Mutating a minibinder against a neocarzinostatin family protein

The starting design is a 70-residue minibinder, two helices joined by a loop, that lies against the strands and neighbouring loops of a neocarzinostatin family protein from Lentzea. The structures here are all models, so every effect on binding is a prediction drawn from them.

Target: MLTTITAAAAALSALSPALPVDHRTVEMDGTSFHLTLATPTATITPGRPVTIAGHGYNPAQGIFVALCVVPEGVTPGKPATYTSRPTPCLGTRGSGGVSHRVANGATGEHTSPYGPGGSFVVDLTLQPKISDGVECDVNVKCAVVTRADFTATDERRLDLYVPVHFRQK

Starting design: QQEEEIEEELLTLELLQNLYRAMMALGDSSSSSSSRRRRKYTKKERREMKKMFMKQMRRPQKRLRRLLRQ

A model of the two together, with the target as the first chain:
């Protein structure tokens, strides 16, 4: 008999409207990971740092935290639809302050290890123009995402999406 | 403007407090310690979690203080 307590706790978290969040439960190498990605607000002020936090990730697999286009066919909040790589992303190589890598045992600019419980807290400074012709709130939908880093580019189980919009000036 | 920036920093502090609470609940042995996929956090691990939380709070607190002085 599967417990409904776990489902009820996840549903209660989903019904907490204070923070933009995505949740996902995945199995990796026989272990369940209950991924959470959150931002303080879905409305981003361009040029101001925004704090992005997560927990429950697999410490054995590095990730990127970035602003990316939501692929067609992906519906944030519905992980069964997370079958396409989130791309393009702002700062495609972990540029200073616009994207960040979380990975244990790795070094590099804008790289940090996981905290306890597969957690992270990073600040990003974002803007809506991803590249020429690709702009959030204009012709594409964007989210703050996680995705597996370059050590597992085809791994989709760590994709999470927190949809965001940019504050008008 | 300034009111929006103040609200953003307050929401950031709330996010970090909620992260800390979630992490500490996962380490609590009361309800989830019997799960074979979960374990108690050691004293050292709990100390590191608290240190991480306090470190992460510094930047939004500093930004908030600056905004309130204006």

At the beginning of the binder's first helix, Glu4, Glu5, Glu8 and Glu9 form salt bridges with target Arg48 or Arg167. Further along, binder Leu15 rests among target Leu19, Ala38, Thr39, Pro40, Thr51 and Ala53, and binder Leu19 and Ala22 lean on target His55. In the second helix, Met49 and Met52 cover target Pro116, while Arg59 and Arg63 pair with target Asp123. Each step mutates the best design so far and is compared with it.

Step 1. With phenylalanine in place of binder Leu19, in the first helix, computed binding goes up. The leucine packed only against target His55. The ring keeps that contact and spreads over target Thr36, Ala38, Ala53 and Gly54 as the binder shifts. These small strand residues leave a shallow surface, which a broad, flat side chain probably covers better than a branched one. Binder Glu5 loses its salt bridge to target Arg48, but the design comes out ahead and Phe19 is kept.

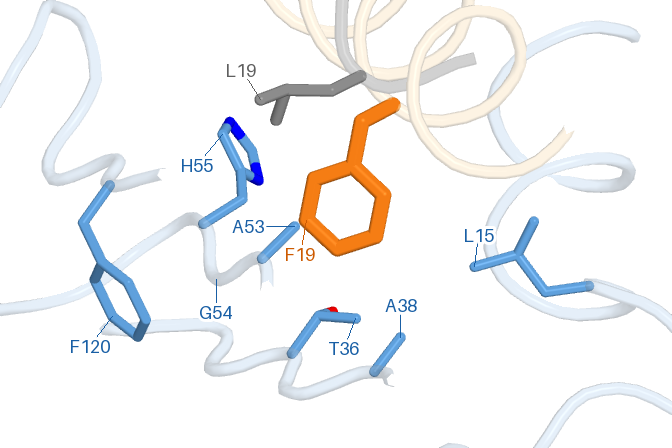
Phenylalanine replaces binder Leu19 near target Thr36, Ala38, Ala53, Gly54 and His55, with the old side chain in gray, the new one in orange and the target's residues in blue. Dashes in these pictures mark polar contacts in a single prediction; a bond that most other predictions lack is treated as absent in the text.

Step 2. Arginine in place of Met52, in the binder's second helix, is expected to help. The methionine lay on target Pro116, whereas the arginine only brushes the loop from target Pro113 to Pro116. The pose moves, and binder Tyr41 gains a hydrogen bond to target His55. Arginine's long polar side chain could suit a loop with exposed backbone, though contacts this light do not settle the reason for the gain. Arg52 is carried forward.

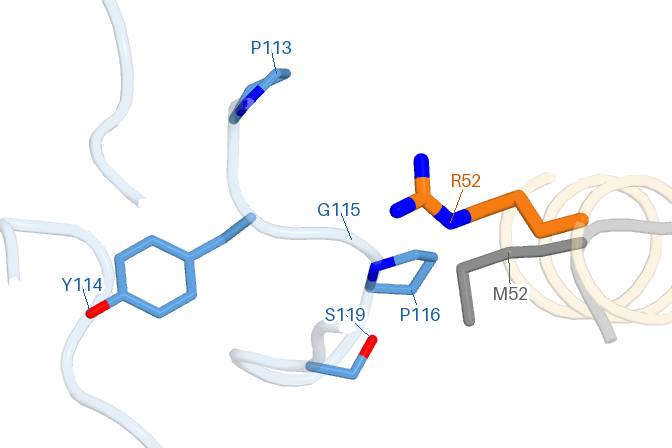
Arginine replaces binder Met52 beside target Pro113, Tyr114, Gly115 and Pro116.

Step 3. Leucine goes in place of Glu4 and lysine in place of Ala22, both in the binder's first helix, and computed binding goes down. Leu4 still touches target Arg167 but cannot form the glutamate's salt bridge. Ala22 had been packing against Ala8 in the target's helix, and the lysine finds no stable partner. The hydrogen bond from binder Tyr41 to target His55 also disappears. The lost charge pair, a long charged side chain at a close nonpolar contact, or both could be responsible. Neither mutation is kept.

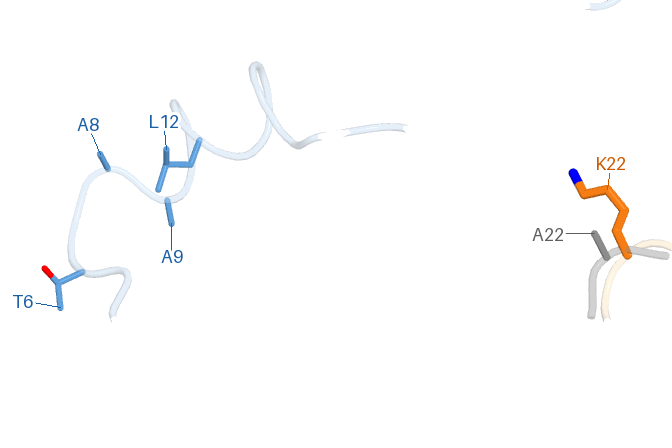
Lysine replaces binder Ala22 near target Thr6, Ala8, Ala9 and Leu12.

Step 4. Alanine in place of binder Glu5 leaves computed binding about the same. The glutamate packs against target Arg48 without a salt bridge in this model, and alanine also reaches that residue in a shifted pose. The acidic group seems to contribute little here. The best design so far still carries Glu5.

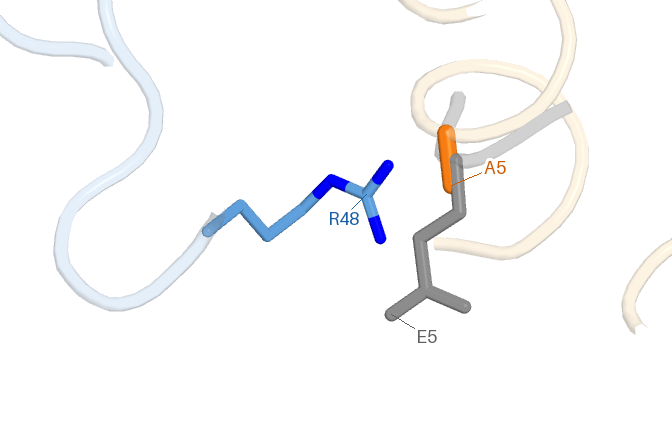
Alanine replaces binder Glu5 next to target Arg48.

Step 5. The binder takes alanine in place of Glu14, leucine in place of Phe19 and proline in place of Gln56, a combination expected to hurt badly. Position 14 has no stable target contact either way. Leucine at 19 retains target Ala53 but gives up Gly54 and His55, undoing the mutation that helped in step 1. Pro56 touches target Val121 as the glutamine did, but proline lacks the backbone hydrogen that a helix needs and may distort the second helix. The last two mutations are the likelier causes, in unknown proportion, and the set is dropped.

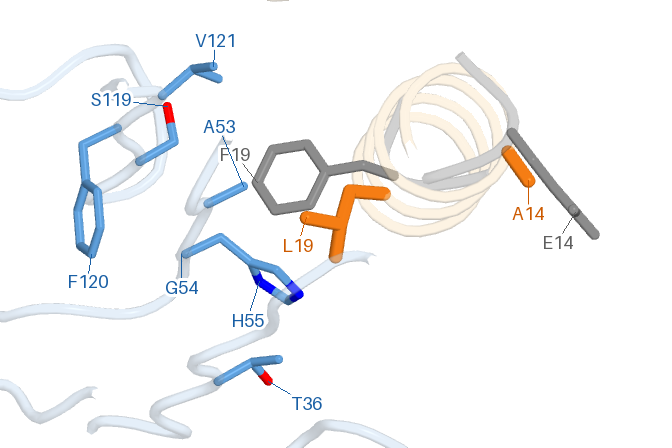
Leucine replaces binder Phe19 and alanine replaces binder Glu14, shown with target residues including Ala53, Gly54 and His55.

Step 6. Computed binding is essentially unchanged by histidine in place of binder Glu14. The glutamate makes no lasting contact with the target, and the histidine merely grazes target Leu15 after a shift in pose. This spot on the first helix appears to lie outside the main interface, and Glu14 stays.

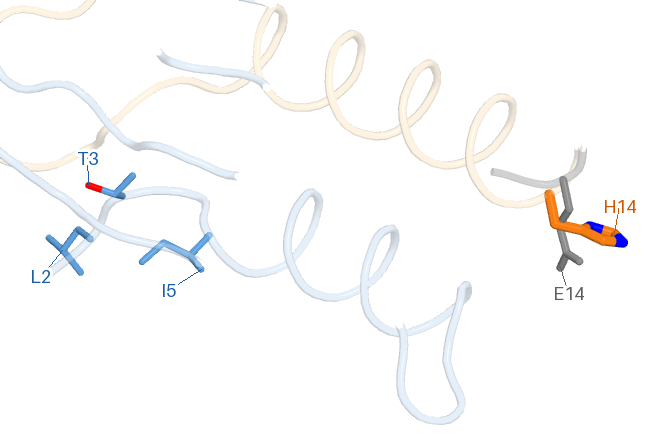
Histidine replaces binder Glu14, with target Leu2, Thr3 and Ile5 nearby.

Step 7. With phenylalanine in place of binder Leu15 and valine in place of binder Met49, computed binding goes up. By now the leucine packs only on target Thr39 and Pro40. The phenylalanine holds these and also reaches target Leu19, Ala38, Thr51 and Ala53, one helical turn from binder Phe19. Val49 sits on target Pro116 just as the methionine did. The binder resettles, with its Leu16 moving from target Val121 to Thr51. Fuller coverage of a largely nonpolar patch by Phe15 is a plausible explanation, although this step cannot separate the two mutations. Both are kept.

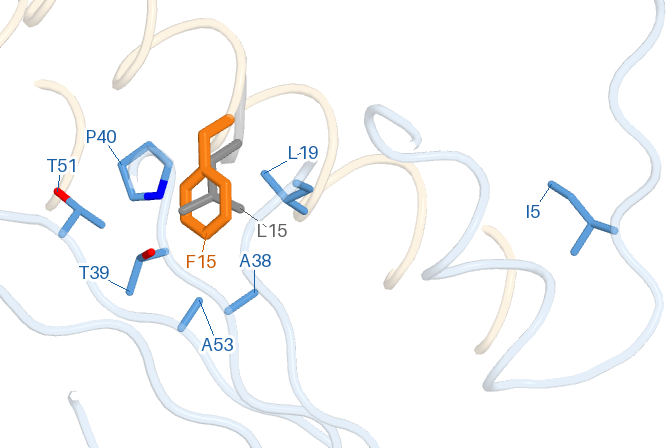
Phenylalanine replaces binder Leu15 among target Leu19, Ala38, Thr39, Pro40, Thr51 and Ala53.

Step 8. Methionine in place of binder Thr12, together with leucine in place of binder Arg52, is expected to hurt. The threonine lightly touched target Pro40 and Thr51, and the methionine packs on target Val50 instead. In the best design so far, Arg52 hydrogen-bonds to the backbone of target Pro113 and Tyr114 and lies against Gly115. Leucine has no side-chain donors and settles on target Val121. Leaving the loop may be the cost, in keeping with step 2, but Met12 could share the blame. Both are discarded.

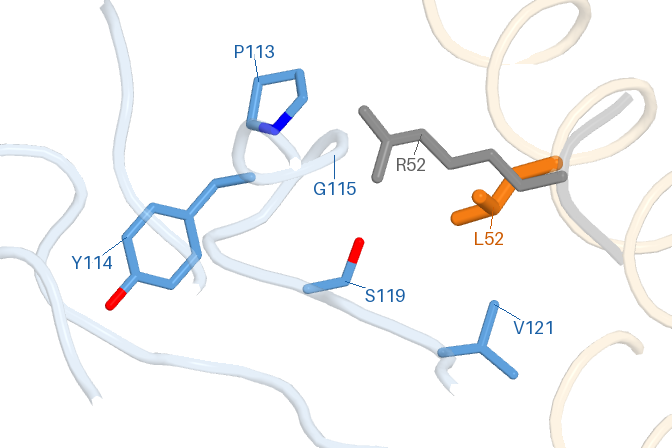
Leucine replaces binder Arg52 near target Pro113, Tyr114, Gly115 and Val121.

Step 9. Asparagine in place of binder Glu5 makes no clear difference to computed binding. The glutamate does form a salt bridge with target Arg48 in the current pose, and asparagine trades it for a hydrogen bond while still packing there. A neutral residue may suffice because binder Glu8 and Glu9 supply negative charge nearby. The mutation is not adopted.

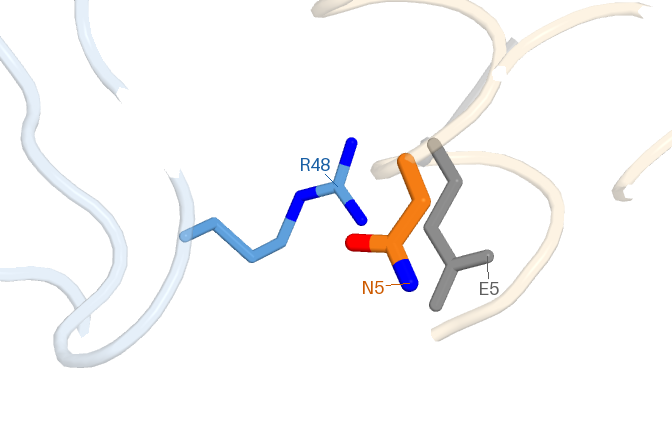
Asparagine replaces binder Glu5 beside target Arg48.

Step 10. The binder receives proline in place of Leu16, methionine in place of Leu26 and isoleucine in place of Arg37, and computed binding goes down sharply. Previously Leu16 packed on target Thr51, Leu26 nestled among target Ala8, Ala11, Leu12 and His55, and Arg37, in the binder's loop, skimmed target Thr31. The variant cannot be placed on the target with any confidence, so its contacts are unknown. A proline between Phe15 and Phe19 could well disrupt the helix that presents both rings, but that is an inference from chemistry. All three are set aside.

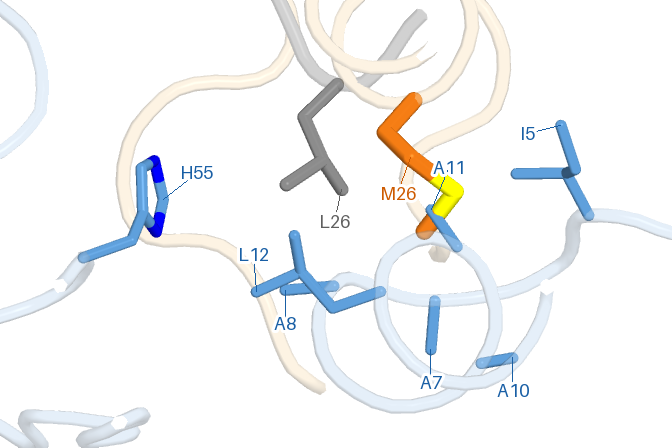
Methionine replaces binder Leu26 near target Ala8, Ala11, Leu12 and His55, with the variant laid onto the earlier design's pose.

Step 11. With alanine in place of binder Ser34, computed binding holds level. This position lies in the loop between the helices, and neither side chain stays in contact with the target. Removing the hydroxyl appears to cost nothing at the interface, and the best design so far is unchanged.

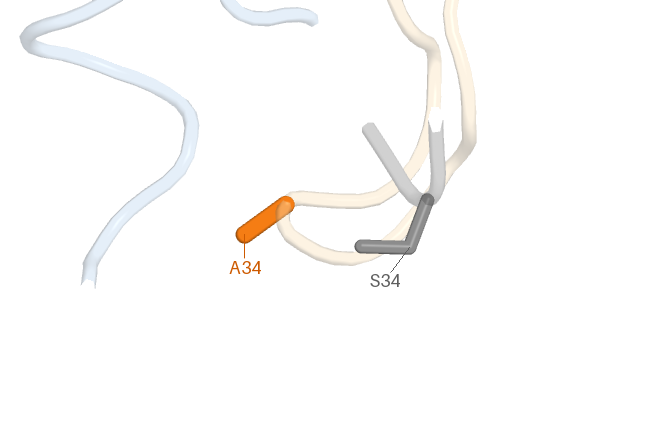
Alanine replaces binder Ser34, with the old binder laid onto the new pose and no target residue close enough to draw.

Step 12. Methionine in place of binder Phe15 is expected to hurt. It still reaches target Ala38, Thr39, Pro40, Thr51 and Ala53, but misses target Leu19. The pose shifts, separating binder Phe19 from target Leu15 and breaking the hydrogen bond between binder Tyr41 and target His55. As a lone mutation, this shows that position 15 matters to the prediction. A rigid ring probably fills the site better than a slender, flexible chain, and Phe15 remains.

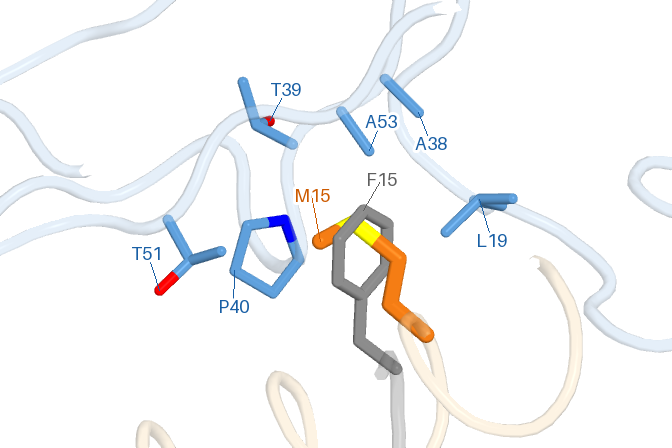
Methionine replaces binder Phe15 among target Leu19, Ala38, Thr39, Pro40, Thr51 and Ala53.

Step 13. Leucine in place of binder Met23, late in the first helix, has little effect on computed binding. The methionine spans target His55 and Ser119, while the shorter leucine touches only His55. The extra reach to the serine seems dispensable, but leucine offers no gain, so Met23 stays.

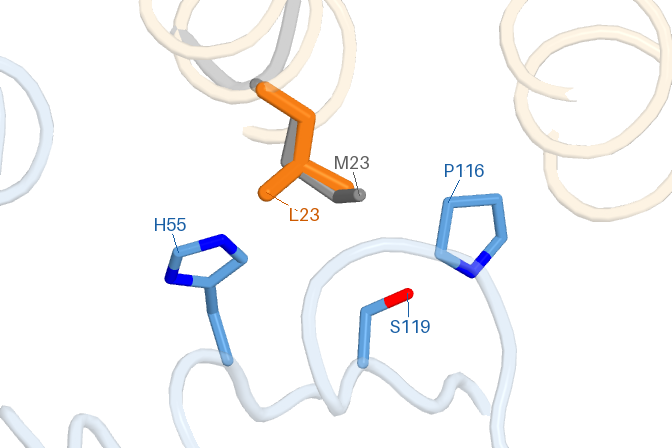
Leucine replaces binder Met23 near target His55, Pro116 and Ser119.

Step 14. Alanine in place of Glu5, leucine in place of Glu7 and arginine in place of Glu48, all on the binder, leave computed binding roughly where it was. Ala5 loses the salt bridge and scarcely meets target Arg48, and position 7 stays clear of the target. Binder Arg48 packs on target Pro116 as the glutamate did, despite its opposite charge. Meanwhile binder Arg52 moves its hydrogen bonding from the backbone of target Pro113 and Tyr114 to that of Val121, which suggests it can use more than one backbone partner. None of these mutations is carried forward.

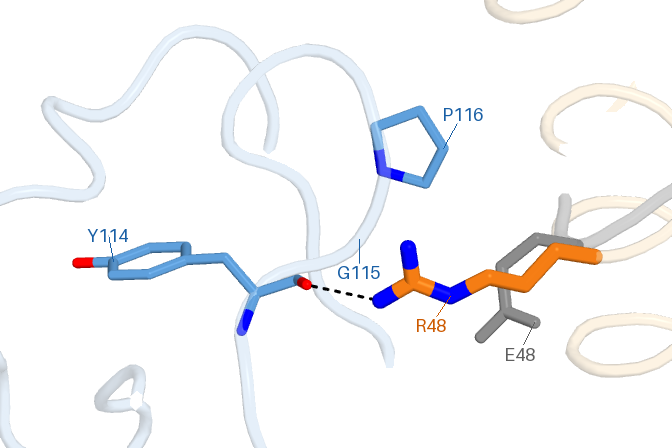
Arginine replaces binder Glu48 near target Tyr114, Gly115 and Pro116.

Step 15. Computed binding goes up when the binder has leucine in place of Ser35, phenylalanine in place of Tyr41 and alanine in place of Pro60. Positions 35 and 60 have no stable target contact before or after. Without the tyrosine's hydroxyl, loop residue 41 cannot hydrogen-bond to target His55, but its ring stays on target Pro116 and adds Gly117. In the shifted pose, the backbone of binder Gly27 bonds to His55 instead, and binder Phe19 extends onto target Thr36 and Ala38. Alanine may also steady the second helix by removing a proline. The gain cannot be assigned to any one mutation, and all three are kept.

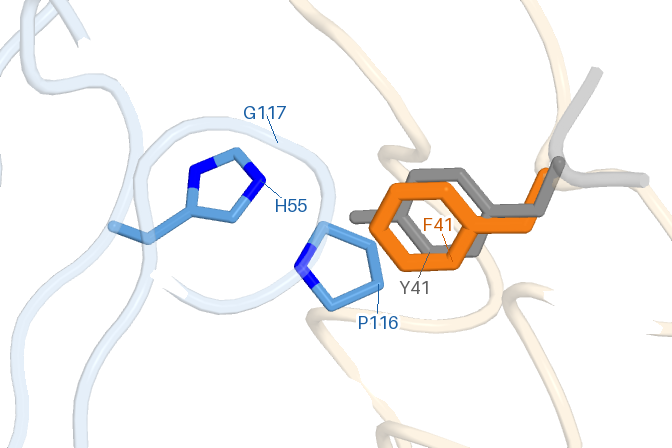
Phenylalanine replaces binder Tyr41 near target His55, Pro116 and Gly117.

Step 16. Glycine in place of binder Glu5 is expected neither to help nor to hurt. The glutamate packs against target Arg48, and glycine, having no side chain, makes only slight contact. Together with the alanine and asparagine results, this suggests that the interface asks little of position 5. Glu5 is retained.

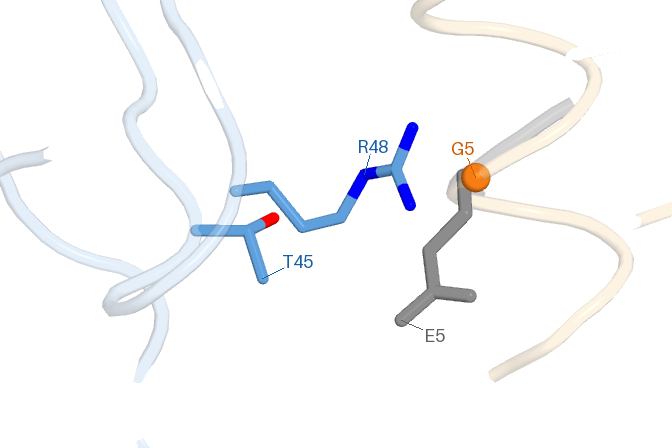
Glycine replaces binder Glu5 near target Thr45 and Arg48.

Step 17. With tyrosine in place of binder Val49, computed binding stays about the same. Valine touches only target Pro116. Tyrosine also packs on target His55 and Ser119 and hydrogen-bonds to the histidine. However, binder Met23 loses target Ser119, binder Leu26 loses His55 and binder Asp28 loses Gly117. The larger ring may simply take over surface that its neighbours already covered, and it is not kept.

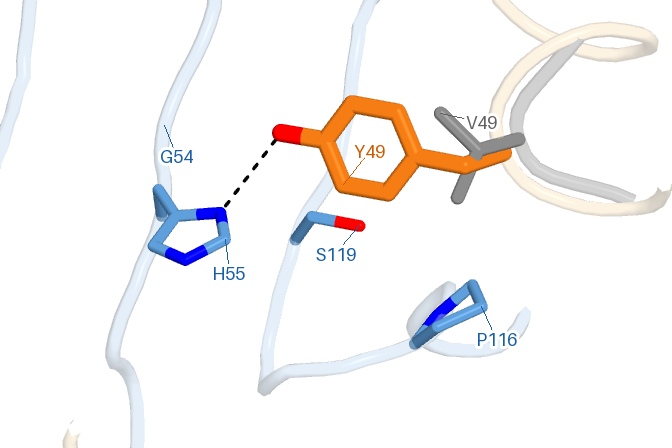
Tyrosine replaces binder Val49 near target Gly54, His55, Pro116 and Ser119.

The best design overall comes from step 15 and carries Phe15, Phe19, Leu35, Phe41, Val49, Arg52 and Ala60. Its computed binding is far above that of the starting design, and its interface is modelled with confidence.

Final design: QQEEEIEEELLTLEFLQNFYRAMMALGDSSSSSSLRRRRKFTKKERREVKKRFMKQMRRAQKRLRRLLRQ

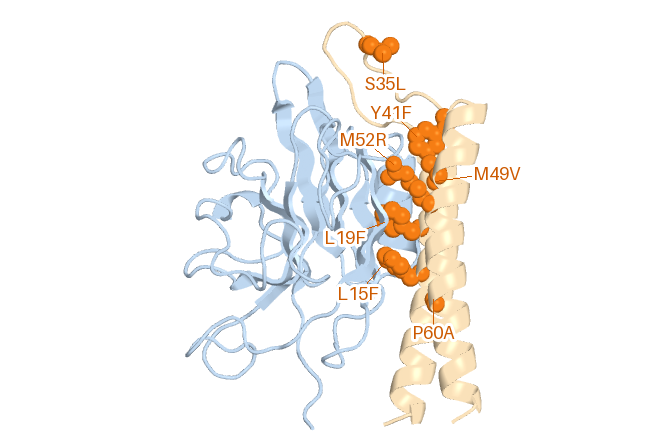
The whole final complex shows the target in pale blue and the binder in pale orange, with side chains that differ from the start as orange spheres.

Against this target, the predictions favor aromatic rings at binder positions 15 and 19. Phe15 covers the patch around target Leu19, Ala38, Pro40 and Thr51, and Phe19 lies across the small strand residues leading to His55. Methionine at 15 and leucine at 19 both do less well. Binder Ala22 and Leu26 add nonpolar contact with the target's helix, though neither was tested alone.

At the target's Pro113 to Gly117 loop, the predictions favor arginine at binder position 52, where it can donate hydrogen bonds to the backbone. Binder Phe41 and Val49 pack on target Pro116, and a larger ring at 49 adds no net benefit. Binder Glu4, Glu8 and Glu9 keep their salt bridges to the target's arginines, but their individual worth is unresolved. Binder positions 5, 14, 23 and 34 tolerate the single mutations tried.

The predictions argue against prolines within the binder's helices, since both of the largest losses introduce one, albeit alongside other mutations. They also discourage combining a lost salt bridge at binder position 4 with lysine at 22, or methionine at 12 with leucine at 52.